# A nanobody against a bacterial DUF600 protein

Our target is a bacterial protein of the DUF600 family, or possibly one domain of it.

Target sequence: MIDIPYQSIFNTLQEVLPDDWHKVVFYAQYGENSYSMKYFVDSGDGVYTECFKLKGISKKDIIKAFAVIDSQIMPVRKELSKKDTWYVMTLIVDDEGNFKADYEYEDISEDSIGYYQRWKEKYLNQ

The site combines two kinds of surface. One is a strand running from S34 to M37, with Q29 and the loop residue N33 nearby. The other is helical, with hydrophobic F52, I63 and F66 alongside the lysines K59, K60 and K64.

Starting nanobody: QVQLVESGGGLVQAGGSLRLSCGASGTGFIMYLMGWYRQASGKQRELVASITKDGNTLYADSVKGRFTISRDNAKNTVYLQMNSLKPEDTAVYYCKAINADGDMFFVYWGQGTQVTVSS

Predicted complex (target, then binder):
């Protein structure tokens, strides 16, 4: 039985959220031996701020949090069958505890930039 | 596709030396950070050493004074010189690299190379 540890992931992410966060959208892309992560924070005004532009939160701390999150995801993902292996996870959490996880099962590694632009439009209305 | 290829692992007696190499291919970007992690059987993967593109290094306490990390930015290659090896250094050693592509950071891992230090 292989479950993504959503609570542990969010606990780690909380360490790098501004105090006034309202909603966070977390992006985790995986390749065969790689990952790319990013998150976006809405502080209540409907405008998302990219994680590397958040005030008071250093890039170094964000990258460390991503490494911890990867350590929580990678062992679980590696045990998935080929059919069940996902390539992007989108985690959406708000300050009321509402939670959603969406998965992309198509390998998007050859179209990462294009996929990411479509992802931003879908999840961030951008 | 970016790929990391490690080499230089093997079996060595305690007190001996090994030099690991890891090259990154499939990218035109100089890696922001390159480094080495290791994982002993039944343990979590741990940082051994890292080096930024500007040459700033970080070492785990357990290897300070024995291991030296260096890099060649033109080749996107990182090296780990391991001296005075101990049985507790036995592990699979993984290369890690971070690069930027647009406004995204990508983290890459190699497949690992086994280092075995016998008494």
């Amino acid at each position: 039985m292989i479950d993504i540890p959503y609570q542990s992931i969010f606990n780690t992410l909380q360490e790098v959220l501004p105090d006034d966060w309202h909603k966070v959208v977390f992006y985790a892309q995986y390749g065969e031996n790689s990952y790319s992560m990013k998150y976006f924070v809405d502080s209540g005004d409907g405008v998302y701020t990219e994680c590397f532009k958040l005030k008071g939160i250093s890039k170094k701390d964000i990258i460390k949090a991503f490494a911890v999150i990867d350590s929580q995801i990678m062992p679980v993902r590696k045990e998935l069958s080929k059919k069940d292996t996902w390539y992007v996870m989108t985690l959406i959490v708000d300050d009321e505890g509402n939670f959603k996880a969406d998965y992309e099962y198509e390998d998007i590694s050859e179209d990462s930039i294009g996929y990411y632009q479509r992802w931003k439009e879908k999840y961030l209305n951008q | 596709q970016v790929q990391l290829v490690e080499s230089g692992g093997g079996l060595v007696q305690a007190g001996g030396s090994l030099r690991l190499s890891c090259g990154a291919s499939g990218t035109g970007f100089i890696m922001y950070l390159m480094g080495w992690y290791r994982q002993a059987s039944g343990k979590q993967r741990e940082l051994v050493a890292s080096i930024t593109k500007d040459g700033n290094t970080l070492y785990a306490d357990s290897v300070k004074g024995r291991f030296t990390i260096s890099r060649d930015n033109a080749k996107n290659t990182v090296y780990l010189q391991m001296n005075s090896l101990k049985p507790e250094d036995t592990a699979v050693y993984y290369c890690k690299a971070i690069n930027a592509d647009g406004d995204m950071f990508f983290v890459y891992w190699g497949q690992g190379t086994q280092v075995t230090v016998s008494s």

Residues are numbered sequentially along each chain, without an antibody numbering scheme. The nanobody initially lays its CDR3 loop along the target strand, with backbone hydrogen bonds from its V107 to target Y35 and from its framework W109 to target N33.

The structures are model-generated, and every binding effect is predicted from them rather than measured. We compare each mutant with the parent sequence, meaning the best design so far, and all mutations are in the binder.

## 1. A100L and V107A

Under A100L and V107A, predicted affinity moves upward. Both lie in CDR3. Alanine 100 has no steady contact, whereas leucine reaches the target's F52 and I63, plausibly burying hydrophobic surface. Alanine 107 retains valine's packing and backbone hydrogen bond with target Y35. Binder K96 and F105 also pick up Y35, though F105 leaves target K59. This mutant becomes the parent sequence.

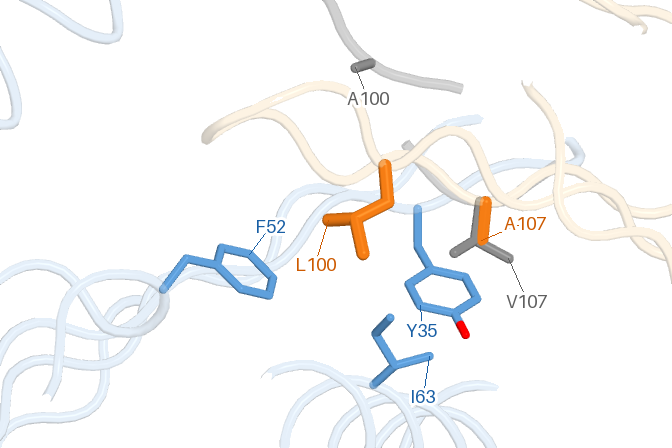
A100L and V107A near target Y35, F52 and I63, with old side chains gray, new ones orange and target residues blue. Only one of the repeated predictions is pictured each time, with dashes for its possible hydrogen bonds; the text counts only contacts that most of the models share.

## 2. L58E and F105L

Next come L58E and F105L, and the computed verdict is a gain. In CDR2, a leucine with no steady partner becomes a glutamate that forms a salt bridge with target K60. In CDR3, L105 fills the same hydrophobic patch as phenylalanine, target Y35, F52, I63 and F66, while its backbone hydrogen bond shifts from S36 to M37. The charge pair is an appealing explanation, though it is not isolated. Both mutations carry forward.

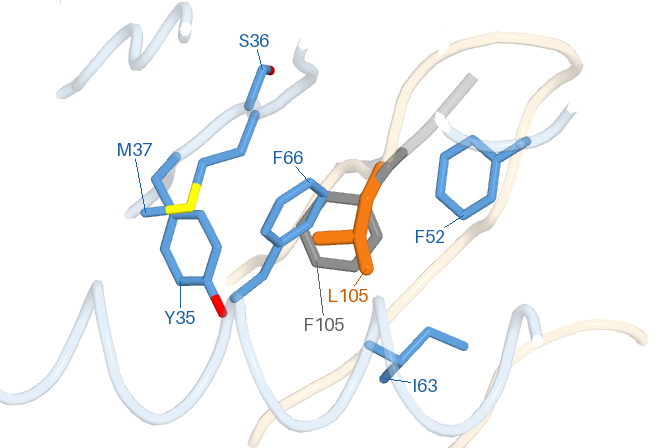
F105L among target Y35, S36, M37, F52, I63 and F66.

## 3. D103L and M104L

For D103L and M104L in CDR3, predicted binding is lower. Leucine 103 gives up aspartate's salt bridge with target K38 and lies against I113 and Y116. Leucine 104 joins it there, abandoning methionine's contacts with target Y27, S36 and M37. Binder L100 also leaves target F52 and K59, so the new packing may come at the expense of the old. We keep the parent sequence.

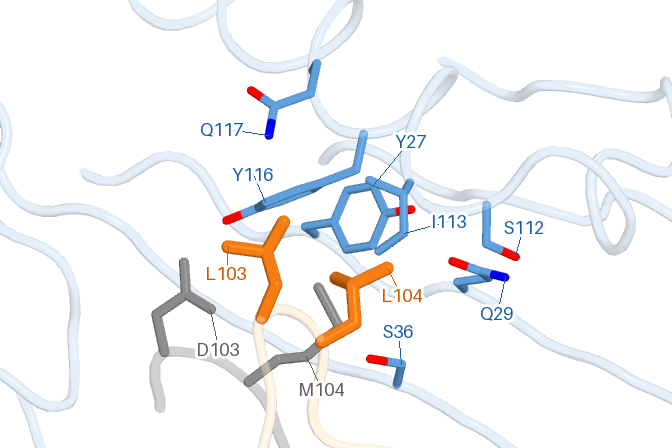
D103L and M104L with target Y27, S36, S112, I113 and Y116.

## 4. M104V and F106W

With M104V and F106W installed, we expect a superior binder. Valine 104 has no steady contacts to replace methionine's, and binder D103 leaves target K38 to sit by E50. But where F106 touches only target S36, tryptophan spreads across Q29, S34, Y35 and S36. Its broad ring probably more than repays those losses. Binder L105 also regains its backbone hydrogen bond to target S36. This is our new parent sequence.

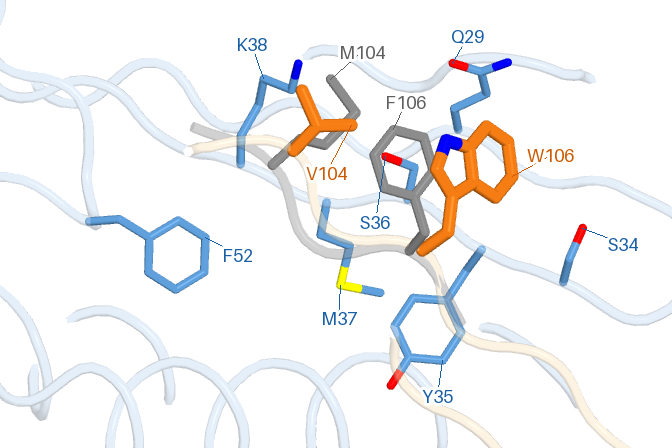
M104V and F106W with target Q29, S34, Y35, S36 and M37.

## 5. N99R and L105F

N99R with L105F is predicted to be about neutral for binding. Neither asparagine nor arginine at CDR3 position 99 steadily touches the target. Phenylalanine 105 reproduces leucine's packing on target Y35, F52, I63 and F66, suggesting that the patch accepts either bulky hydrophobe. The parent sequence stays.

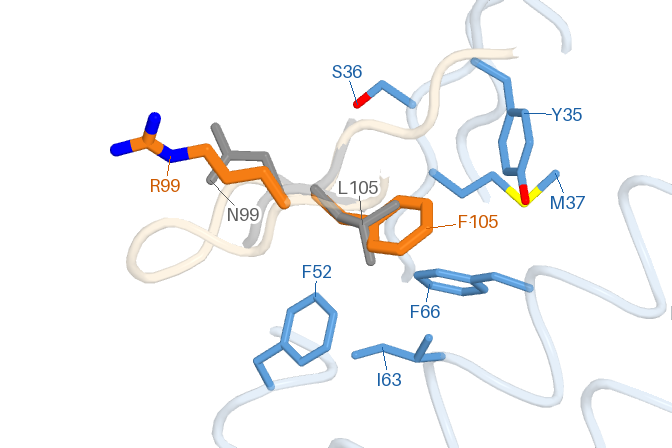
N99R and L105F with target Y35, F52, I63 and F66.

## 6. D103L and W106Y

Here we evaluate D103L with W106Y, and the modelled binder is much looser than the parent sequence. Leucine removes a like-charge pairing with target E50 and rests on E50, F52 and K53, which looks helpful. Tyrosine, however, keeps only target S36 from tryptophan's footprint. That lost coverage is a likely cost, though leucine may contribute.

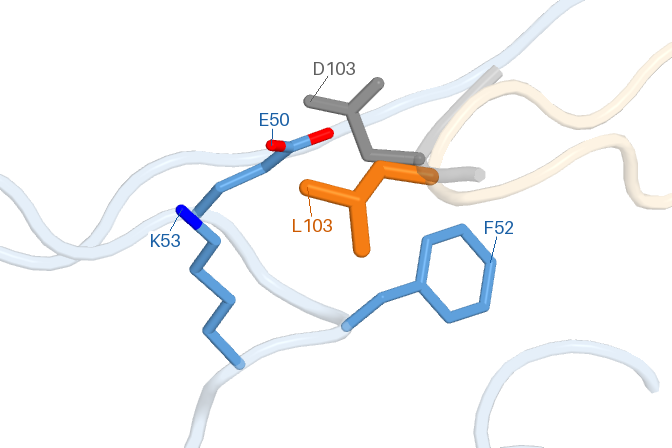
D103L beside target E50, F52 and K53.

## 7. K96R and D103F

Under K96R and D103F, computed affinity drops steeply. Lysine 96, at the base of CDR3, packs against and hydrogen-bonds to target Y35; arginine keeps the charge but merely grazes A67. Phenylalanine 103 replaces an acid with a ring against target E50 and K53. Removing the apparent repulsion again fails to rescue a mutant, and the lost Y35 contact may be the reason.

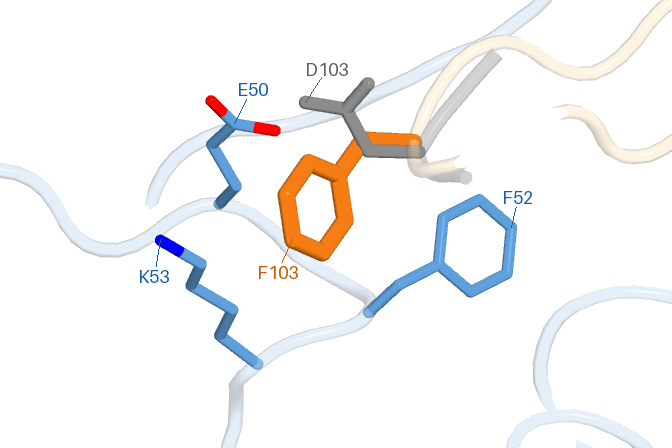
D103F beside target E50, F52 and K53.

## 8. K96G and L100I

For the pair K96G and L100I, the predicted verdict is a heavy loss. Glycine has no side chain to engage target Y35, and isoleucine, branching closer to the backbone, trades target F52 for I63. A new salt bridge from framework R45 to target D70, and binder W109 settling on Y35, apparently cannot compensate.

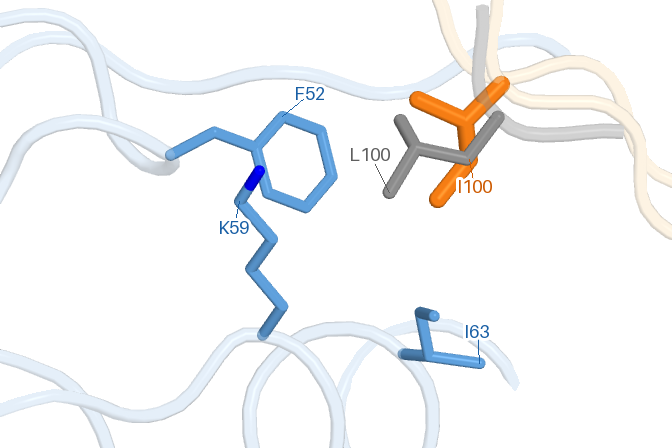
L100I near target F52, K59 and I63.

## 9. W106A and Y108W

For W106A and Y108W, modelled binding is lower. Alanine only brushes target Y35 and S36, leaving most of tryptophan's footprint bare. At CDR3 position 108, tryptophan lies on target S34 just as tyrosine does, and binder W109 adds packing on N33. A large ring two positions along seems no substitute for the one at 106.

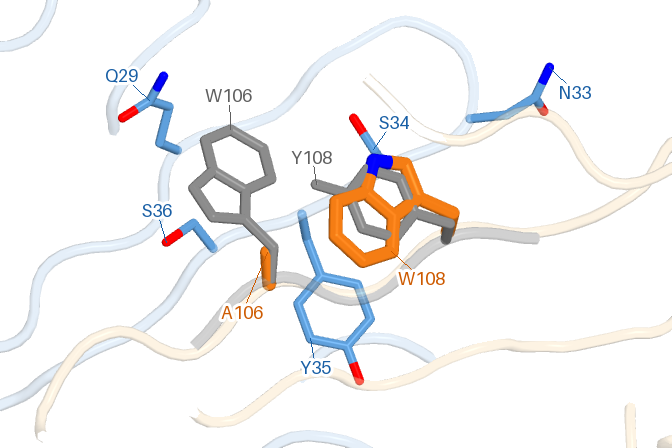
W106A and Y108W along target Q29, N33, S34, Y35 and S36.

## 10. W106I and Y108Q

With W106I and Y108Q installed, the prediction is an inferior binder. Isoleucine is hydrophobic, yet makes only glancing contact with target Y35 and S36, so this surface appears to need breadth as well. Glutamine exchanges tyrosine's packing on target S34 for a hydrogen bond to the N33 backbone, without recovering the loss.

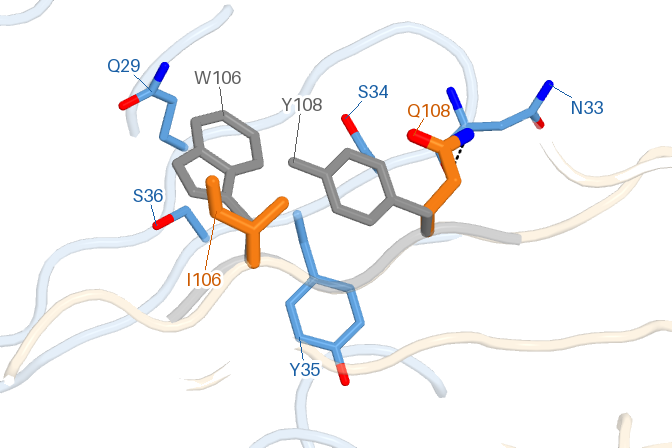
W106I and Y108Q along target Q29, N33, S34, Y35 and S36.

## 11. L33T and L100E

L33T with L100E is predicted to be strongly unfavorable for binding. In CDR1, threonine loses leucine's faint contact with target I63. Glutamate 100 leaves target F52 and makes a backbone hydrogen bond to K59, while binder E58 loses its bridge to K60. A charge probably suits the hydrophobic spot by F52 poorly, even with lysines nearby.

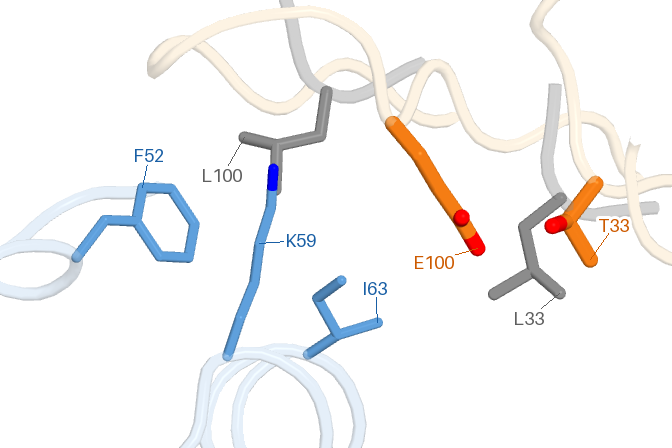
L33T and L100E near target F52, K59 and I63.

## 12. E58A and Y108H

Now we evaluate E58A with Y108H, and the binder is computed to be far looser than the parent sequence. In the parent sequence, E58 pairs with target K60 and K64; alanine reaches neither. Histidine still rests on target S34, as tyrosine does. That points toward the missing salt bridges, although the smaller ring could share the blame.

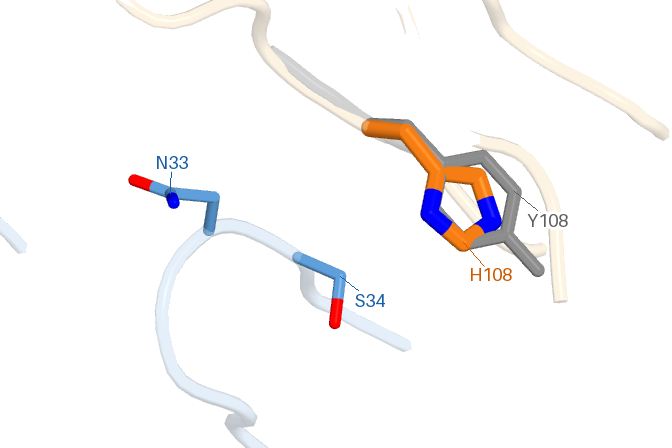
Y108H beside target N33 and S34.

## 13. W106G and A107L

Under W106G and A107L, predicted affinity falls sharply. The model cannot place this mutant reliably, so we have no new contacts to interpret. Glycine removes the ring covering the target strand, and leucine adds bulk where the binder's backbone pairs with target Y35. Either could unsettle the loop, but that is conjecture.

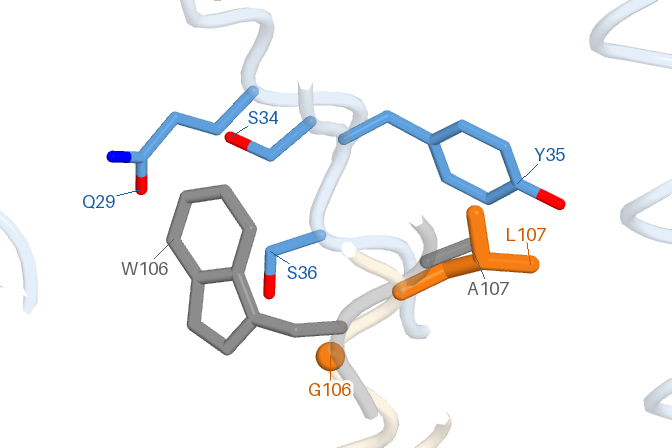
W106G and A107L with target Q29, S34, Y35 and S36.

## 14. W106G and Y108K

We turn to W106G with Y108K, and the computed verdict is a large loss. With both rings gone, glycine just skims target Y35 and S36, and lysine skims N33 and S34. Binder D103 recovers its salt bridge to target K38, but binder E58, L100 and L105 lose target K60, F52 and Y35 respectively. The rings may help position the whole interface.

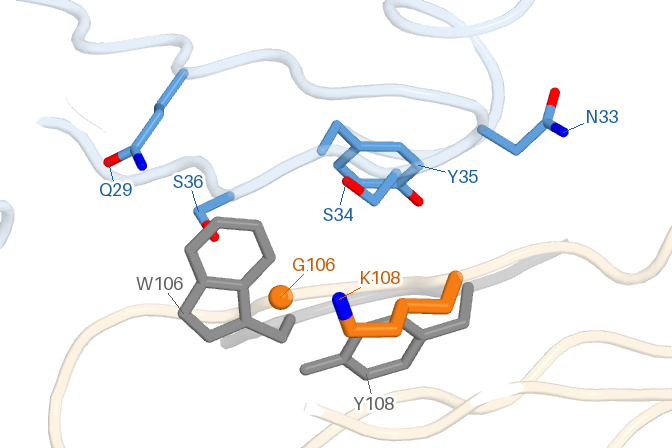
W106G and Y108K along target Q29, N33, S34, Y35 and S36.

## 15. K53T and L100P

For K53T and L100P, expected binding is much lower. Binder position 53, in CDR2, has no steady contact before or after. Proline 100 touches target K59 instead of F52, and its constrained backbone may reshape CDR3. Consistent with that, binder L105 loses target Y35; the bridge from binder E58 to target K60 also disappears.

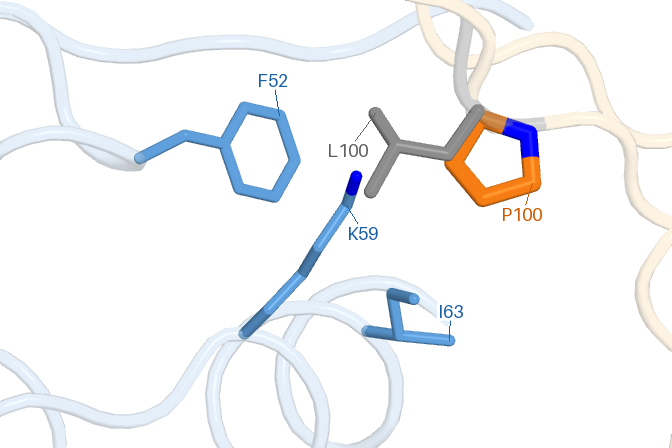
L100P near target F52, K59 and I63.

## 16. D103P and Y108W

With D103P and Y108W installed, we predict a greatly inferior binder. Proline scarcely meets target E50, where aspartate packs, while tryptophan keeps the contact with S34 and binder L100 gains target I63. These contacts do not explain so large a drop; proline may strain the loop.

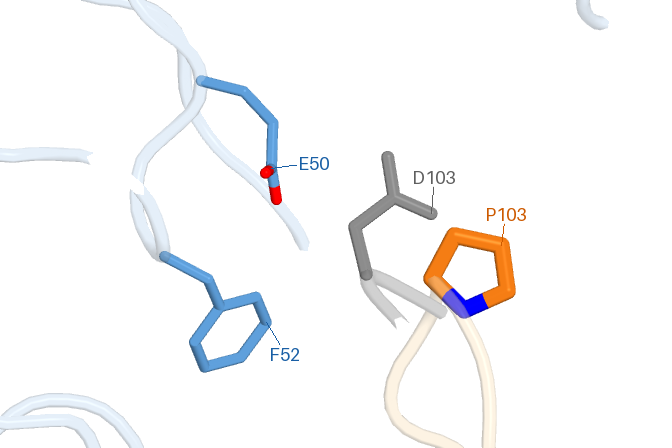
D103P beside target E50 and F52.

## 17. K96I and L105G

K96I with L105G is computed to be very unfavorable for binding. Isoleucine loses lysine's hold on target Y35. Glycine makes a backbone hydrogen bond with target M37 but vacates the patch of Y35, F52, I63 and F66. Binder V104 takes over F52 from L100, and framework R45 pairs with target D70, yet neither seems to replace the lost packing.

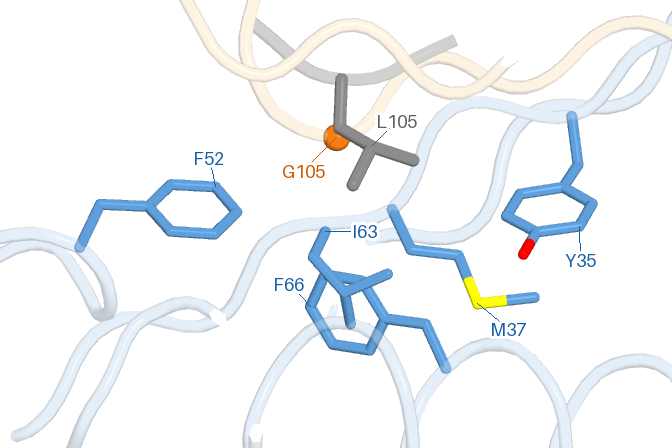
L105G with target Y35, M37, F52, I63 and F66.

## 18. N99R and W106Y

Here we evaluate N99R with W106Y, and the modelled binder is looser than the parent sequence. Position 99 again has no steady contact. Tyrosine again retains only target S36, and the backbone hydrogen bond of binder L105 shifts to M37. Since N99R appears in the roughly neutral mutant 5, the smaller ring is the likelier cause.

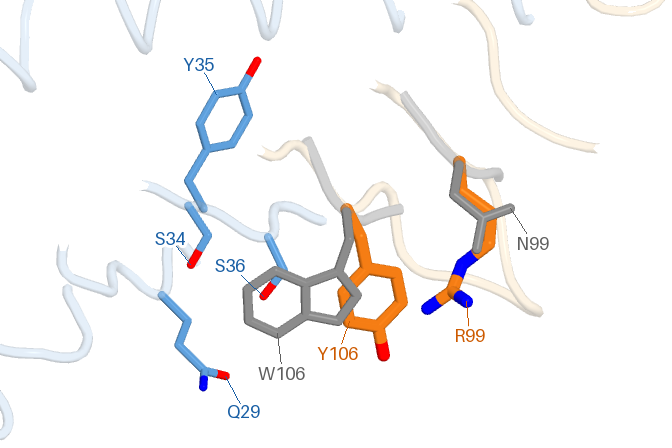
N99R and W106Y with target Q29, S34, Y35 and S36.

## What this target wants

The best design is mutant 4, which carries L58E, A100L, M104V, F105L, F106W and V107A. Its interface is confidently modelled, and it is predicted to bind far better than the starting nanobody.

Final sequence: QVQLVESGGGLVQAGGSLRLSCGASGTGFIMYLMGWYRQASGKQRELVASITKDGNTEYADSVKGRFTISRDNAKNTVYLQMNSLKPEDTAVYYCKAINLDGDVLWAYWGQGTQVTVSS

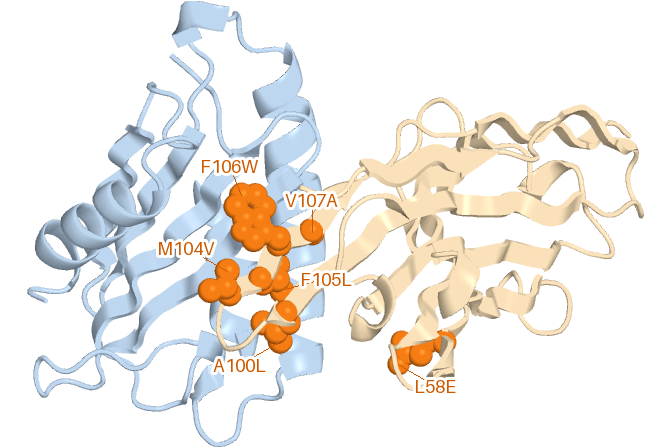
The final complex, with the target pale blue, the binder pale orange and side chains that differ from the start as orange spheres.

Because mutations come in pairs, lessons about single positions are inferences. The predictions favor a CDR3 that hydrogen-bonds along the target strand, with alanine at 107 beside target Y35 and a broad tryptophan at 106 across Q29 and S34 to S36. They favor leucine or phenylalanine at 105 for the hydrophobic patch, leucine at 100 against target F52, and lysine at 96 against Y35. Outside CDR3, they favor glutamate at 58, facing target K60 and K64.

The predictions disfavor shrinking 106, emptying 105, or placing glutamate or proline at 100. They give no reason to replace Y108, or even D103, despite its closeness to target E50. Above all, they favor keeping the strand contacts, hydrophobic packing and salt bridges together.